# Fitting a helical minibinder to a polymer-forming cytoskeletal protein

A surface that mixes greasy side chains with charged ones poses a chemical problem: a binder must cover the former without stripping water from the latter and leaving them unpartnered. The site studied here, on a polymer-forming cytoskeletal protein from Methanomicrobiaceae, was such a surface, made of strands and proline-rich loops.

Target sequence: MKVFRDGNTFIAPAGSYFEGNVKINGDFVVPPLTHFWGVLDVAGNLELGPRSSVKSRVLCRNAVIGPHTEINGPLRASGDVTICDSAKIKTIEAAGDVILRPGVETGDVKSEGTIYVYGKVKSGKLFGRQVKVLRDPIQNPNPVSEDPRVPLRKDRSSSL

Starting binder, 79 residues: GKKDLEEILEEYLDELPPELLRAFRLERRRLREFDRAFKELEEGDESEEEVRRVREAWIAYRDAWLNLYDVYYIEEQKQ

This is the structural model for those sequences.
């Protein structure tokens, strides 16, 4: 199994299939259309690219779960979680906030922080400090960036 | 439906509002740039500099898809 490394960030090869359990001792970037048949255990932040899948559980710190992905087991994050549009997750547990974007399908969601629900979401029970149902997308979310060098809100709202 | 957003937008290009068309084209361009950076990494010596360029292209692509989905959601609310 080959992954690429830049400092503390690991990057999976494009179009990869991982048949066994994967453990990454750092941050992990997963390109689109990458499939994991086992457990995905990430010590740091996980960015799971669009249309990727994990057949078993996912462990990580913060997570951005790309659109049209599928996680057929629990997602357990020690930080914040963003579930992008139309992703399907079995269940979600997060120590931080959880953002559920439009079209997401999930089971029960447990958060020690706030669960944000945007648009039409199919879920089980939502257990959080508070649950906020919002009409508009969360302004300037950069779920895995702790360095807001470029304000997402300005770039997206100031479109030409 | 089981179609993802990008498939839907590709089928209806002539009917998209300008802001949505622009966001879609940007997302498609960022994905092509990411794919190119990754191909160069695999064909080159796999240096840390090449991996960093892939990371930077990834960030640009992720930001573009987040923007596309935001614009799409906003435009859907207008009908």
């Amino acid at each position: 199994m080959k992954v690429f490394r830049d400092g503390n960030t690991f990057i999976a090869p494009a179009g990869s299939y991982f048949e066994g359990n994967v453990k990454i001792n750092g941050d992990f970037v997963v390109p689109p259309l990458t499939h994991f048949w086992g457990v995905l255990d990430v010590a740091g932040n996980l960015e799971l690219g669009p249309r990727s899948s994990v057949k078993s559980r996912v462990l990580c710190r913060n997570a951005v779960i790309g659109p049209h992905t599928e996680i057929n087991g629990p997602l357990r994050a020690s930080g914040d979680v963003t579930i992008c549009d139309s992703a399907k997750i079995k269940t979600i547990e997060a120590a931080g906030d959880v953002i559920l974007r439009p079209g997401v399908e999930t089971g029960d969601v447990k958060s020690e922080g706030t669960i944000y629900v945007y648009g039409k979401v199919k879920s089980g029970k939502l257990f959080g400090r508070q649950v906020k149902v919002l009409r508009d997308p969360i302004q300037n979310p950069n779920p895995v960036s702790e360095d807001p060098r470029v304000p997402l809100r300005k770039d997206r709202s100031s479109s030409l | 439906g089981k179609k993802d957003l990008e498939e839907i937008l590709e089928e209806y290009l002539d009917e998209l509002p300008p802001e949505l068309l622009r966001a879609f084209r940007l997302e498609r361009r960022r994905l092509r740039e990411f794919d190119r950076a990754f191909k160069e990494l695999e064909e080159g010596d796999e240096s840390e500099e090449e991996v960093r360029r892939v990371r930077e292209a990834w960030i640009a692509y992720r930001d573009a898809w987040l923007n596309l989905y935001d614009v799409y959601y906003i435009e859907e609310q207008k009908q």

All structures and binding effects here are computed estimates, which only experiments could confirm.

In the starting model, the binder's second helix covered target Phe4, Ile11, Pro13 and Pro31. Its third helix ran from target Asp6, past Glu47 and Pro67, to Arg101 and Pro102, while its N-terminal end lay by target Arg51 and His68. Each design applied several swaps to the running best and was compared with it.

## R62H and D63I

The predicted effect of R62H with D63I was strongly negative. In the third helix, binder Arg62 had formed a salt bridge with target Glu47 and a hydrogen bond to Asn142. Histidine hydrogen-bonded to Glu47 and touched Val64, but it is shorter and usually uncharged. Since position 63 had hardly any contact before or after, the lost charge pair was the likelier cause.

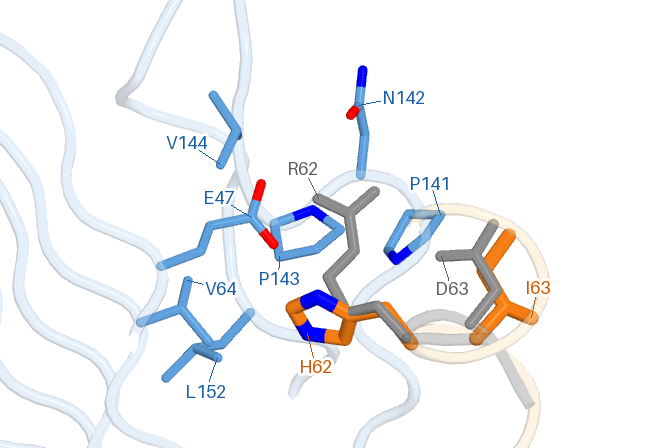
R62H and D63I near target Glu47, Val64 and Asn142, with old side chains gray, new ones orange and target residues blue. Only one of the repeated predictions is pictured each time, with dashes for its possible hydrogen bonds; only those that persist from model to model count as bonds in the text.

## D4R, L5I, L41Y and L66V

Together, D4R, L5I, L41Y and L66V were predicted to destabilize the complex greatly. Binder Asp4 had paired with target Arg51, so arginine replaced attraction with probable repulsion. Ile5 lacked the backbone hydrogen bond that Leu5 had made to target His68. Tyr41 still met target Phe4, Val66 made no lasting contact, and the binder shifted.

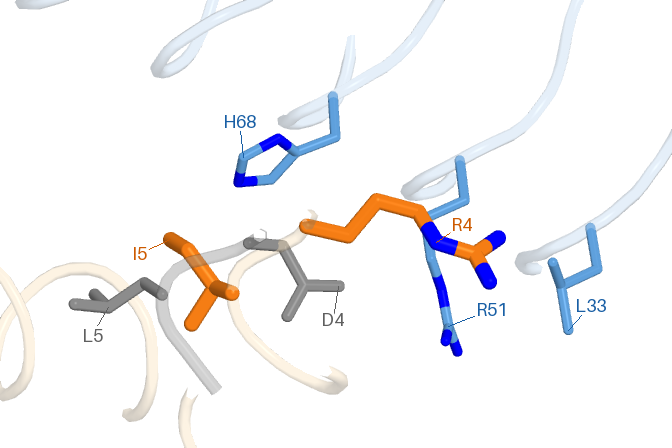
D4R and L5I beside target Arg51 and His68.

## E6G, E7A, E42D and R52L

For E6G, E7A, E42D and R52L, the predicted effect was sharply negative. Positions 6 and 7 had no steady hold on the target, position 42 only grazed it, and Leu52 drew away from target Asp6. Binder Val51 also lost target Phe4 and Arg5. These modest changes did not fully explain the result, though glycine may have loosened the first helix.

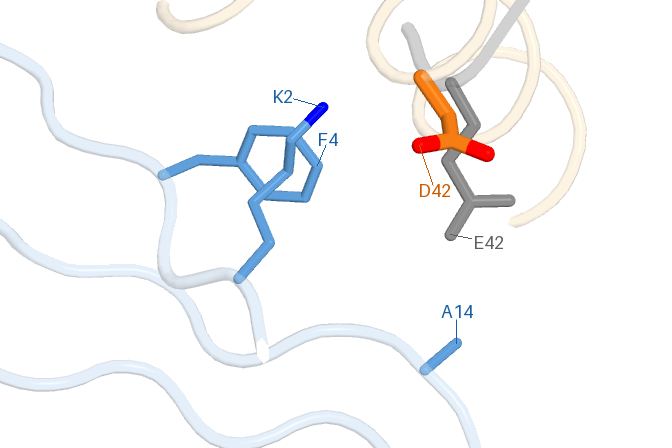
E42D near target Lys2, Phe4 and Ala14.

## D4M and Y73W

The pair D4M and Y73W was predicted to stabilize the complex, and it became the running best. Methionine lay against target Arg51 and His68, and as the binder shifted, its Glu7 took over the salt bridge to Arg51. Late in the third helix, Trp73 rested on target Pro102 but gave up tyrosine's other contacts, including hydrogen bonds to the Gly119 and Arg135 backbone. The contacts gave no clear reason for the gain, and neither swap was tested alone.

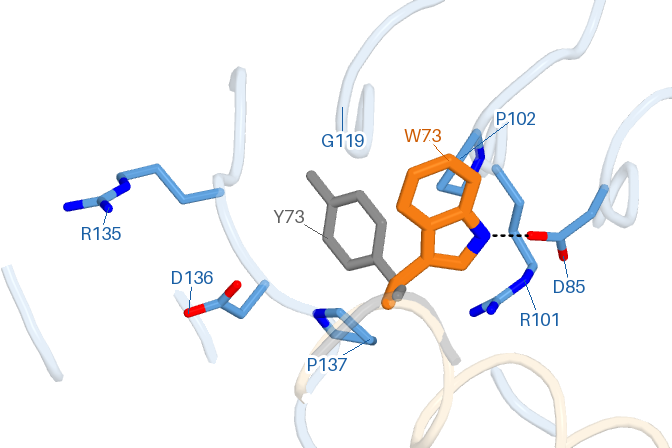
Y73W among target Pro102, Gly119 and Arg135.

## F38M, E48P, W65M and D70Q

Combining F38M, E48P, W65M and D70Q had a positive predicted effect, and these swaps were carried forward in the new running best. Both methionines covered less than the rings they replaced: Met38 kept target Ile11 and Pro13, and Met65 kept Pro67. Gln70 hydrogen-bonded to target Arg101 in place of aspartate's salt bridges, while Pro48 only brushed target Asp6.

Elsewhere, binder Glu42 reached target Phe4 and the Ala14 backbone, and Arg52 replaced Arg55 as the charge partner of target Asp6. Trp73 now also met target Tyr118, Gly119, Leu134 and Arg135. Flexible side chains may have let the helices settle better, but no single swap could be credited.

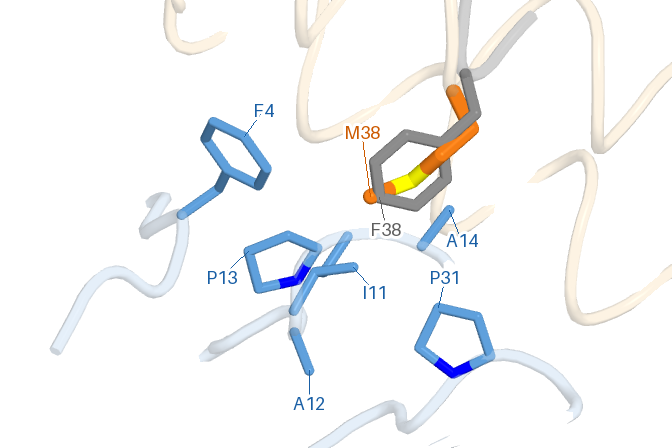
F38M beside target Phe4, Ile11, Pro13 and Pro31.

## L5H and W73I

L5H and W73I brought a large negative predicted effect. Binder Leu5 had only grazed target His68, so little contact was lost there. Ile73, however, left tryptophan's site around target Pro102 and met Tyr116 in a different binding arrangement. A small branched side chain probably could not replace the broad ring.

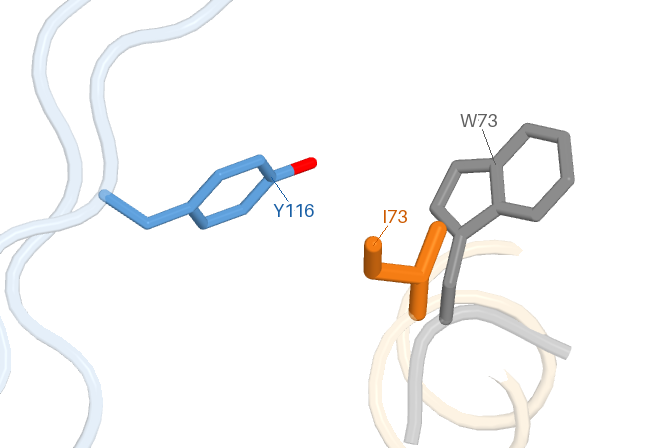
W73I near target Tyr116, with the old binder laid onto the new pose.

## M4A, E42F, P48S and Q70R

The set M4A, E42F, P48S and Q70R was predicted to destabilize the complex. Ala4 kept target His68 but no longer reached Arg51. Phe42 met target Phe4 and Pro13 at the expense of the hydrogen bond to Ala14, and Ser48 made no steady contact. Arg70 lost glutamine's hydrogen bond to target Arg101, a like charge. The binder shifted, and the contacts it regained near target Phe4 and Asp6 apparently did not compensate.

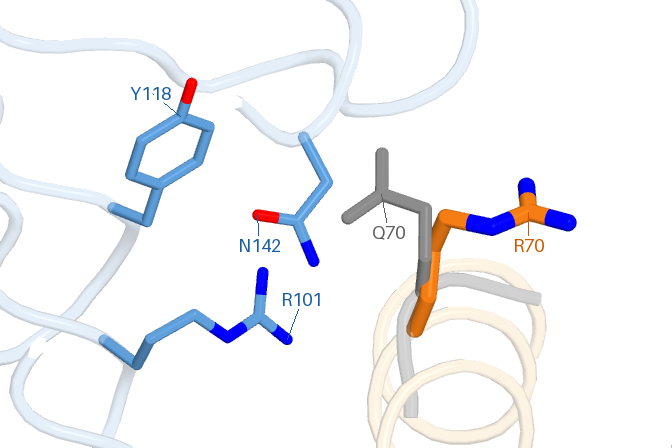
Q70R near target Arg101, Tyr118 and Asn142.

## M38W, Y61H, Y69Q and W73Y

With M38W, Y61H, Y69Q and W73Y, the predicted effect was severely negative. The binder could not be placed reliably, so only the old contacts offered clues. Tyr61 had covered target Pro50, and Tyr69 had covered Pro67 and Asp85. Smaller polar replacements may have weakened that packing, while Trp38 may have crowded target Ile11 and Pro13. Tyr73 had been accommodated in the starting design, making it a weaker suspect.

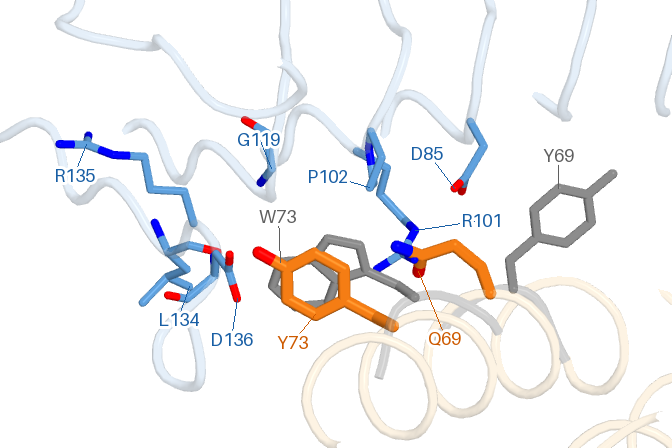
W73Y and Y69Q laid onto the earlier pose, near target Asp85, Arg101 and Pro102.

## M4F, L41S, R62W and E76K

A large destabilization was predicted for M4F, L41S, R62W and E76K, with no dependable binding position. Tryptophan could not reproduce the salt bridge from binder Arg62 to target Glu47, and serine offered little to cover target Phe4. Phenylalanine put a rigid ring where Met4 had lain on target Arg51 and His68. Glu76 had had no steady partner.

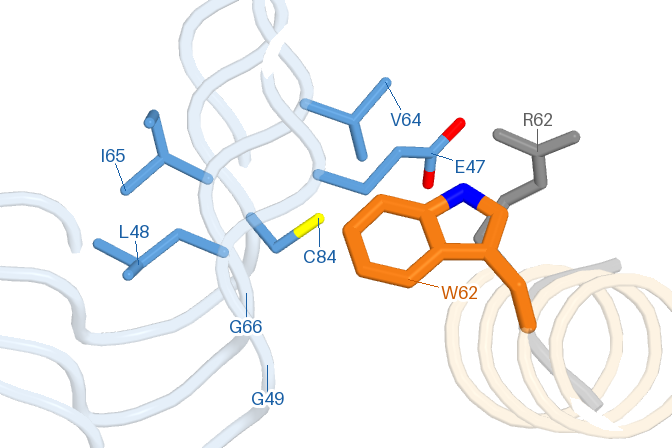
R62W laid onto the earlier pose, near target Glu47, Gly49 and Val64.

## E46G and E76Q

The predicted effect of E46G and E76Q was essentially neutral, and neither was kept. Glycine removed a salt bridge to target Lys2 and packing against Phe4, while position 76 remained out of contact. Binder Glu46 sat in a loop, where exposure to water may have made its charge pair worth little.

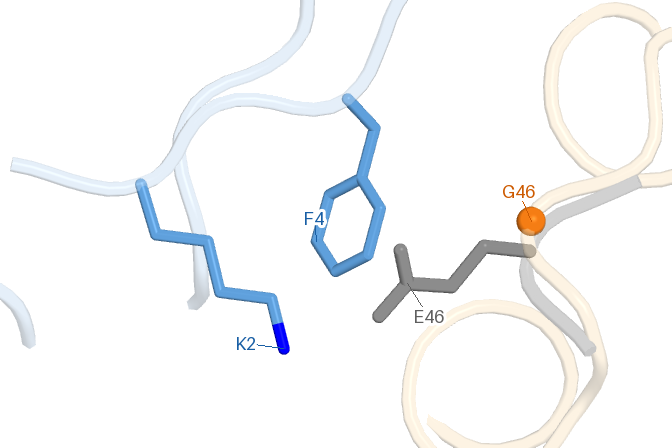
E46G beside target Lys2 and Phe4.

## F34I and Y69D

F34I and Y69D were predicted to destabilize the complex severely, leaving its arrangement uncertain. Binder Phe34 had rested on target Pro31, and Tyr69 on Pro67. Flat aromatic rings pack well against proline, and both were removed. Asp69 would also have brought a negative charge near target Asp85.

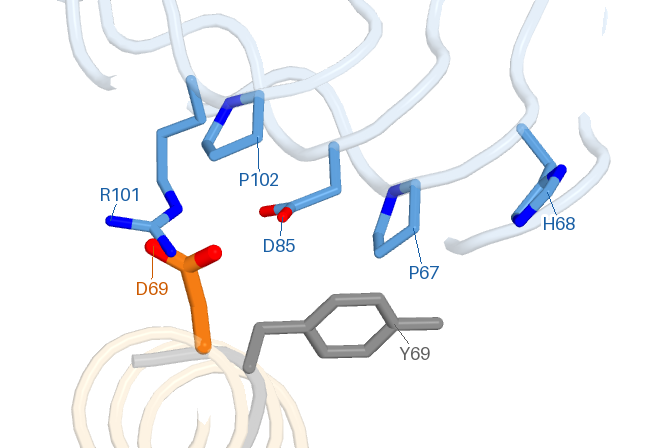
Y69D laid onto the earlier pose, near target Pro67, Asp85 and Arg101.

## E7K, R52Y, E76W and Q77L

The predicted effect of E7K, R52Y, E76W and Q77L was heavily negative. Binder Glu7 lost its salt bridge to target Arg51, and Arg52 lost its bridge to target Asp6. In a different binding arrangement, Leu77 met target Leu134 instead of Asp136, and Trp76 skimmed Arg153. This greasy contact apparently could not make up for the broken charge pairs.

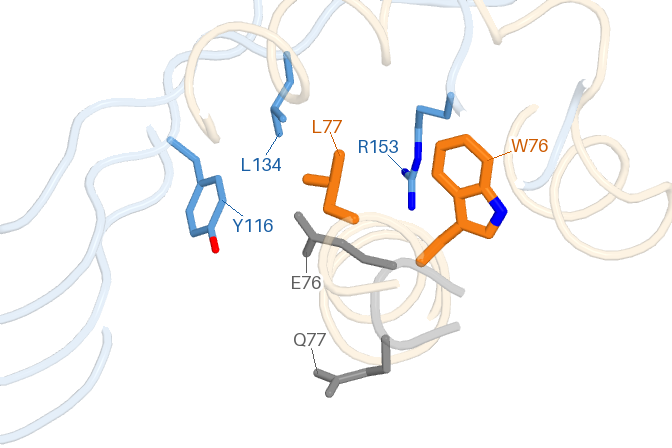
Q77L and E76W near target Leu134 and Arg153, with the old binder laid onto the new pose.

## E46G and Q70H

E46G with Q70H left predicted stability about unchanged, so the running best stood. Gly46 again gave up target Lys2 and Phe4. His70 only brushed target Arg101 and Leu152, suggesting that glutamine's hydrogen bond to Arg101 was also dispensable.

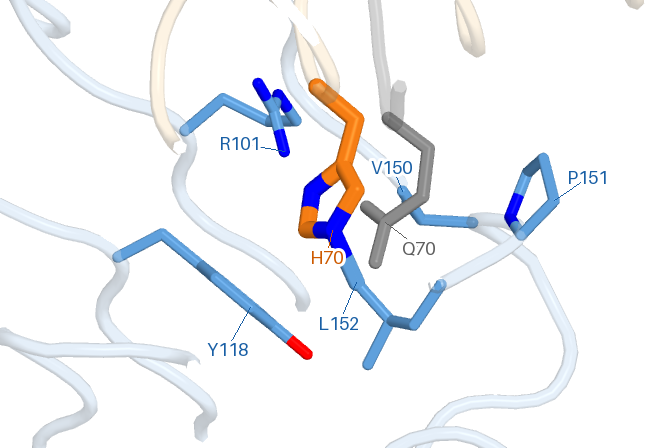
Q70H near target Arg101, Tyr118 and Leu152.

## L41A and V51E

For L41A and V51E, the predicted effect was strongly negative, and no reliable placement emerged. Alanine shortened the side chain that had covered target Phe4. Binder Val51 had nestled against target Arg5, Asp6 and Ile11, so glutamate probably forced a charge against a greasy side chain and beside another acid.

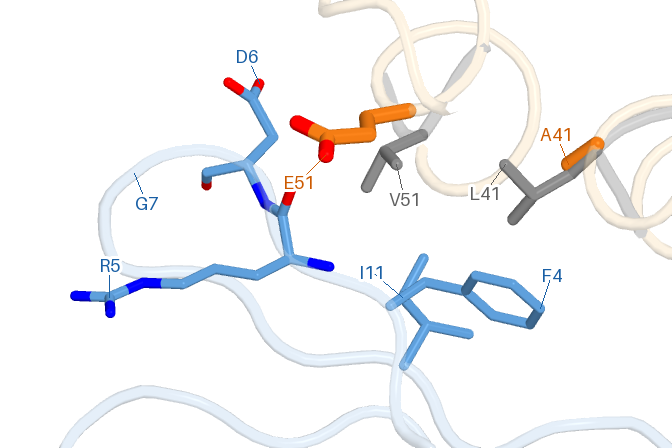
V51E and L41A laid onto the earlier pose, near target Phe4, Asp6 and Ile11.

## E7L, M38T, L66G and Q77E

Jointly, E7L, M38T, L66G and Q77E were predicted to be highly destabilizing, and the binder's position was unresolved. Leu7 could not pair with target Arg51, and Thr38 was probably too short to cover target Ile11 and Pro13. Glycine may have weakened the third helix, while Glu77 risked repelling target Asp136.

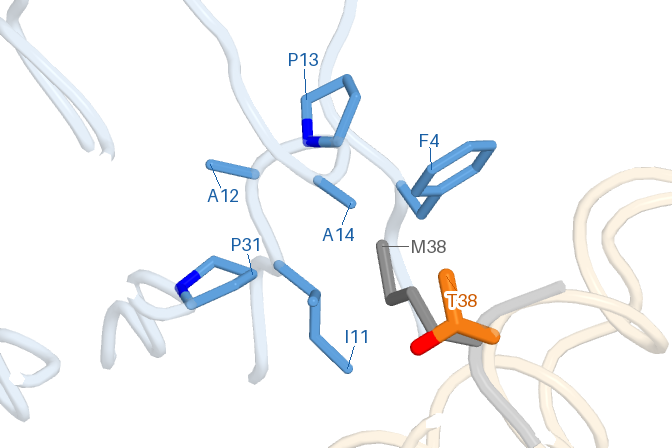
M38T laid onto the earlier pose, near target Ile11 and Pro13.

## E46L and R55M

E46L and R55M had a large negative predicted effect. The binder docked differently, with Met55 on target Pro31 and Pro32, whereas Arg55 had lain on Thr9. Leu46 only grazed target Leu33. Since glycine had been tolerated at 46, suspicion fell on R55M, although a new greasy leucine could also have favored the move.

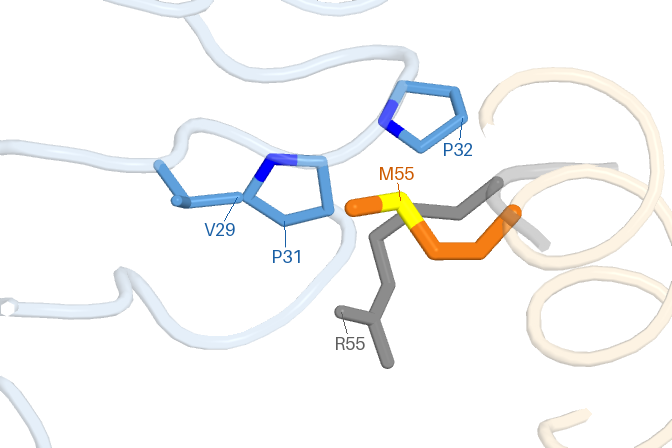
R55M near target Val29, Pro31 and Pro32, with the old binder laid onto the new pose.

## L5T and W73E

The swaps L5T and W73E were predicted to destabilize the complex greatly, and no trustworthy arrangement was found. Position 5 had made little contact. Glu73 put a charge where tryptophan had covered target Pro102, Tyr118 and Leu134, so, as with isoleucine, losing the ring was the likelier explanation.

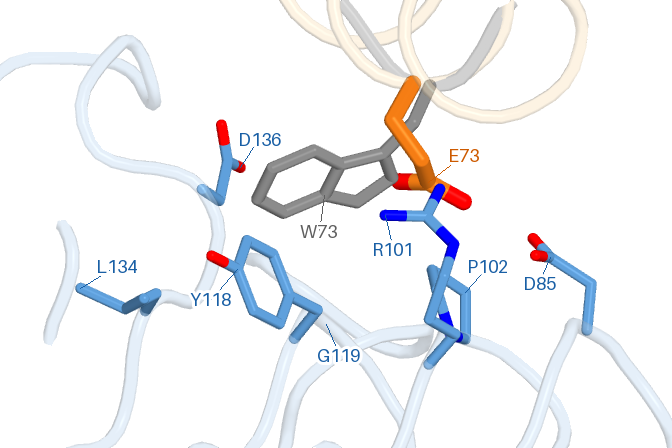
W73E laid onto the earlier pose, near target Pro102, Tyr118 and Leu134.

## What this target wants from a binder

The best design overall carried D4M, F38M, E48P, W65M, D70Q and Y73W. It was predicted to bind better than the start, with a confidently modelled interface.

Final binder: GKKMLEEILEEYLDELPPELLRAFRLERRRLREFDRAMKELEEGDESPEEVRRVREAWIAYRDAMLNLYQVYWIEEQKQ

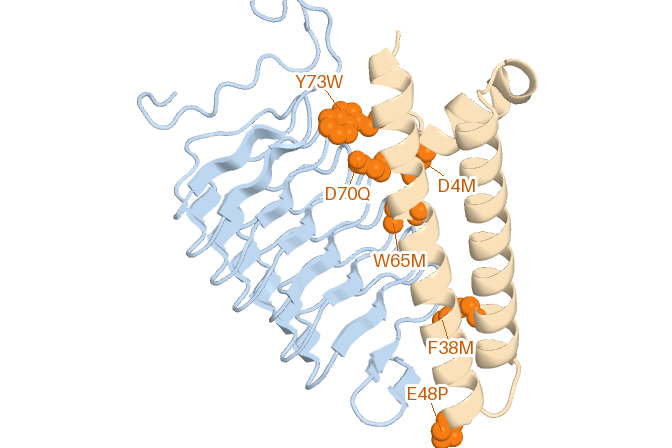
The final complex, with the target pale blue, the binder pale orange and side chains that differ from the start as orange spheres.

The predictions favored nonpolar cover for target Phe4, Ile11 and Pro13, supplied by binder Met38, Leu41 and Val51. They favored aromatic rings against the target's prolines: binder Phe34 on Pro31, Tyr61 on Pro50, Tyr69 on Pro67 and Trp73 on Pro102. Binder Trp58, never swapped, lay centrally on target Val29 and Pro32 and hydrogen-bonded to Glu47. Methionine suited binder positions 4 and 65.

The favored charge pairs joined binder Arg62 to target Glu47, Arg52 to target Asp6, and Glu7 to target Arg51. Binder Arg55 also seemed worth keeping, whereas positions 46, 70 and 76 allowed some variation.

Because the swaps came in groups, these preferences remain inferences. The predictions argued against shrinking the packing residues to small or polar ones, placing acids at 51, 69 or 73, facing target arginines with positive charges, and putting glycine within the helices.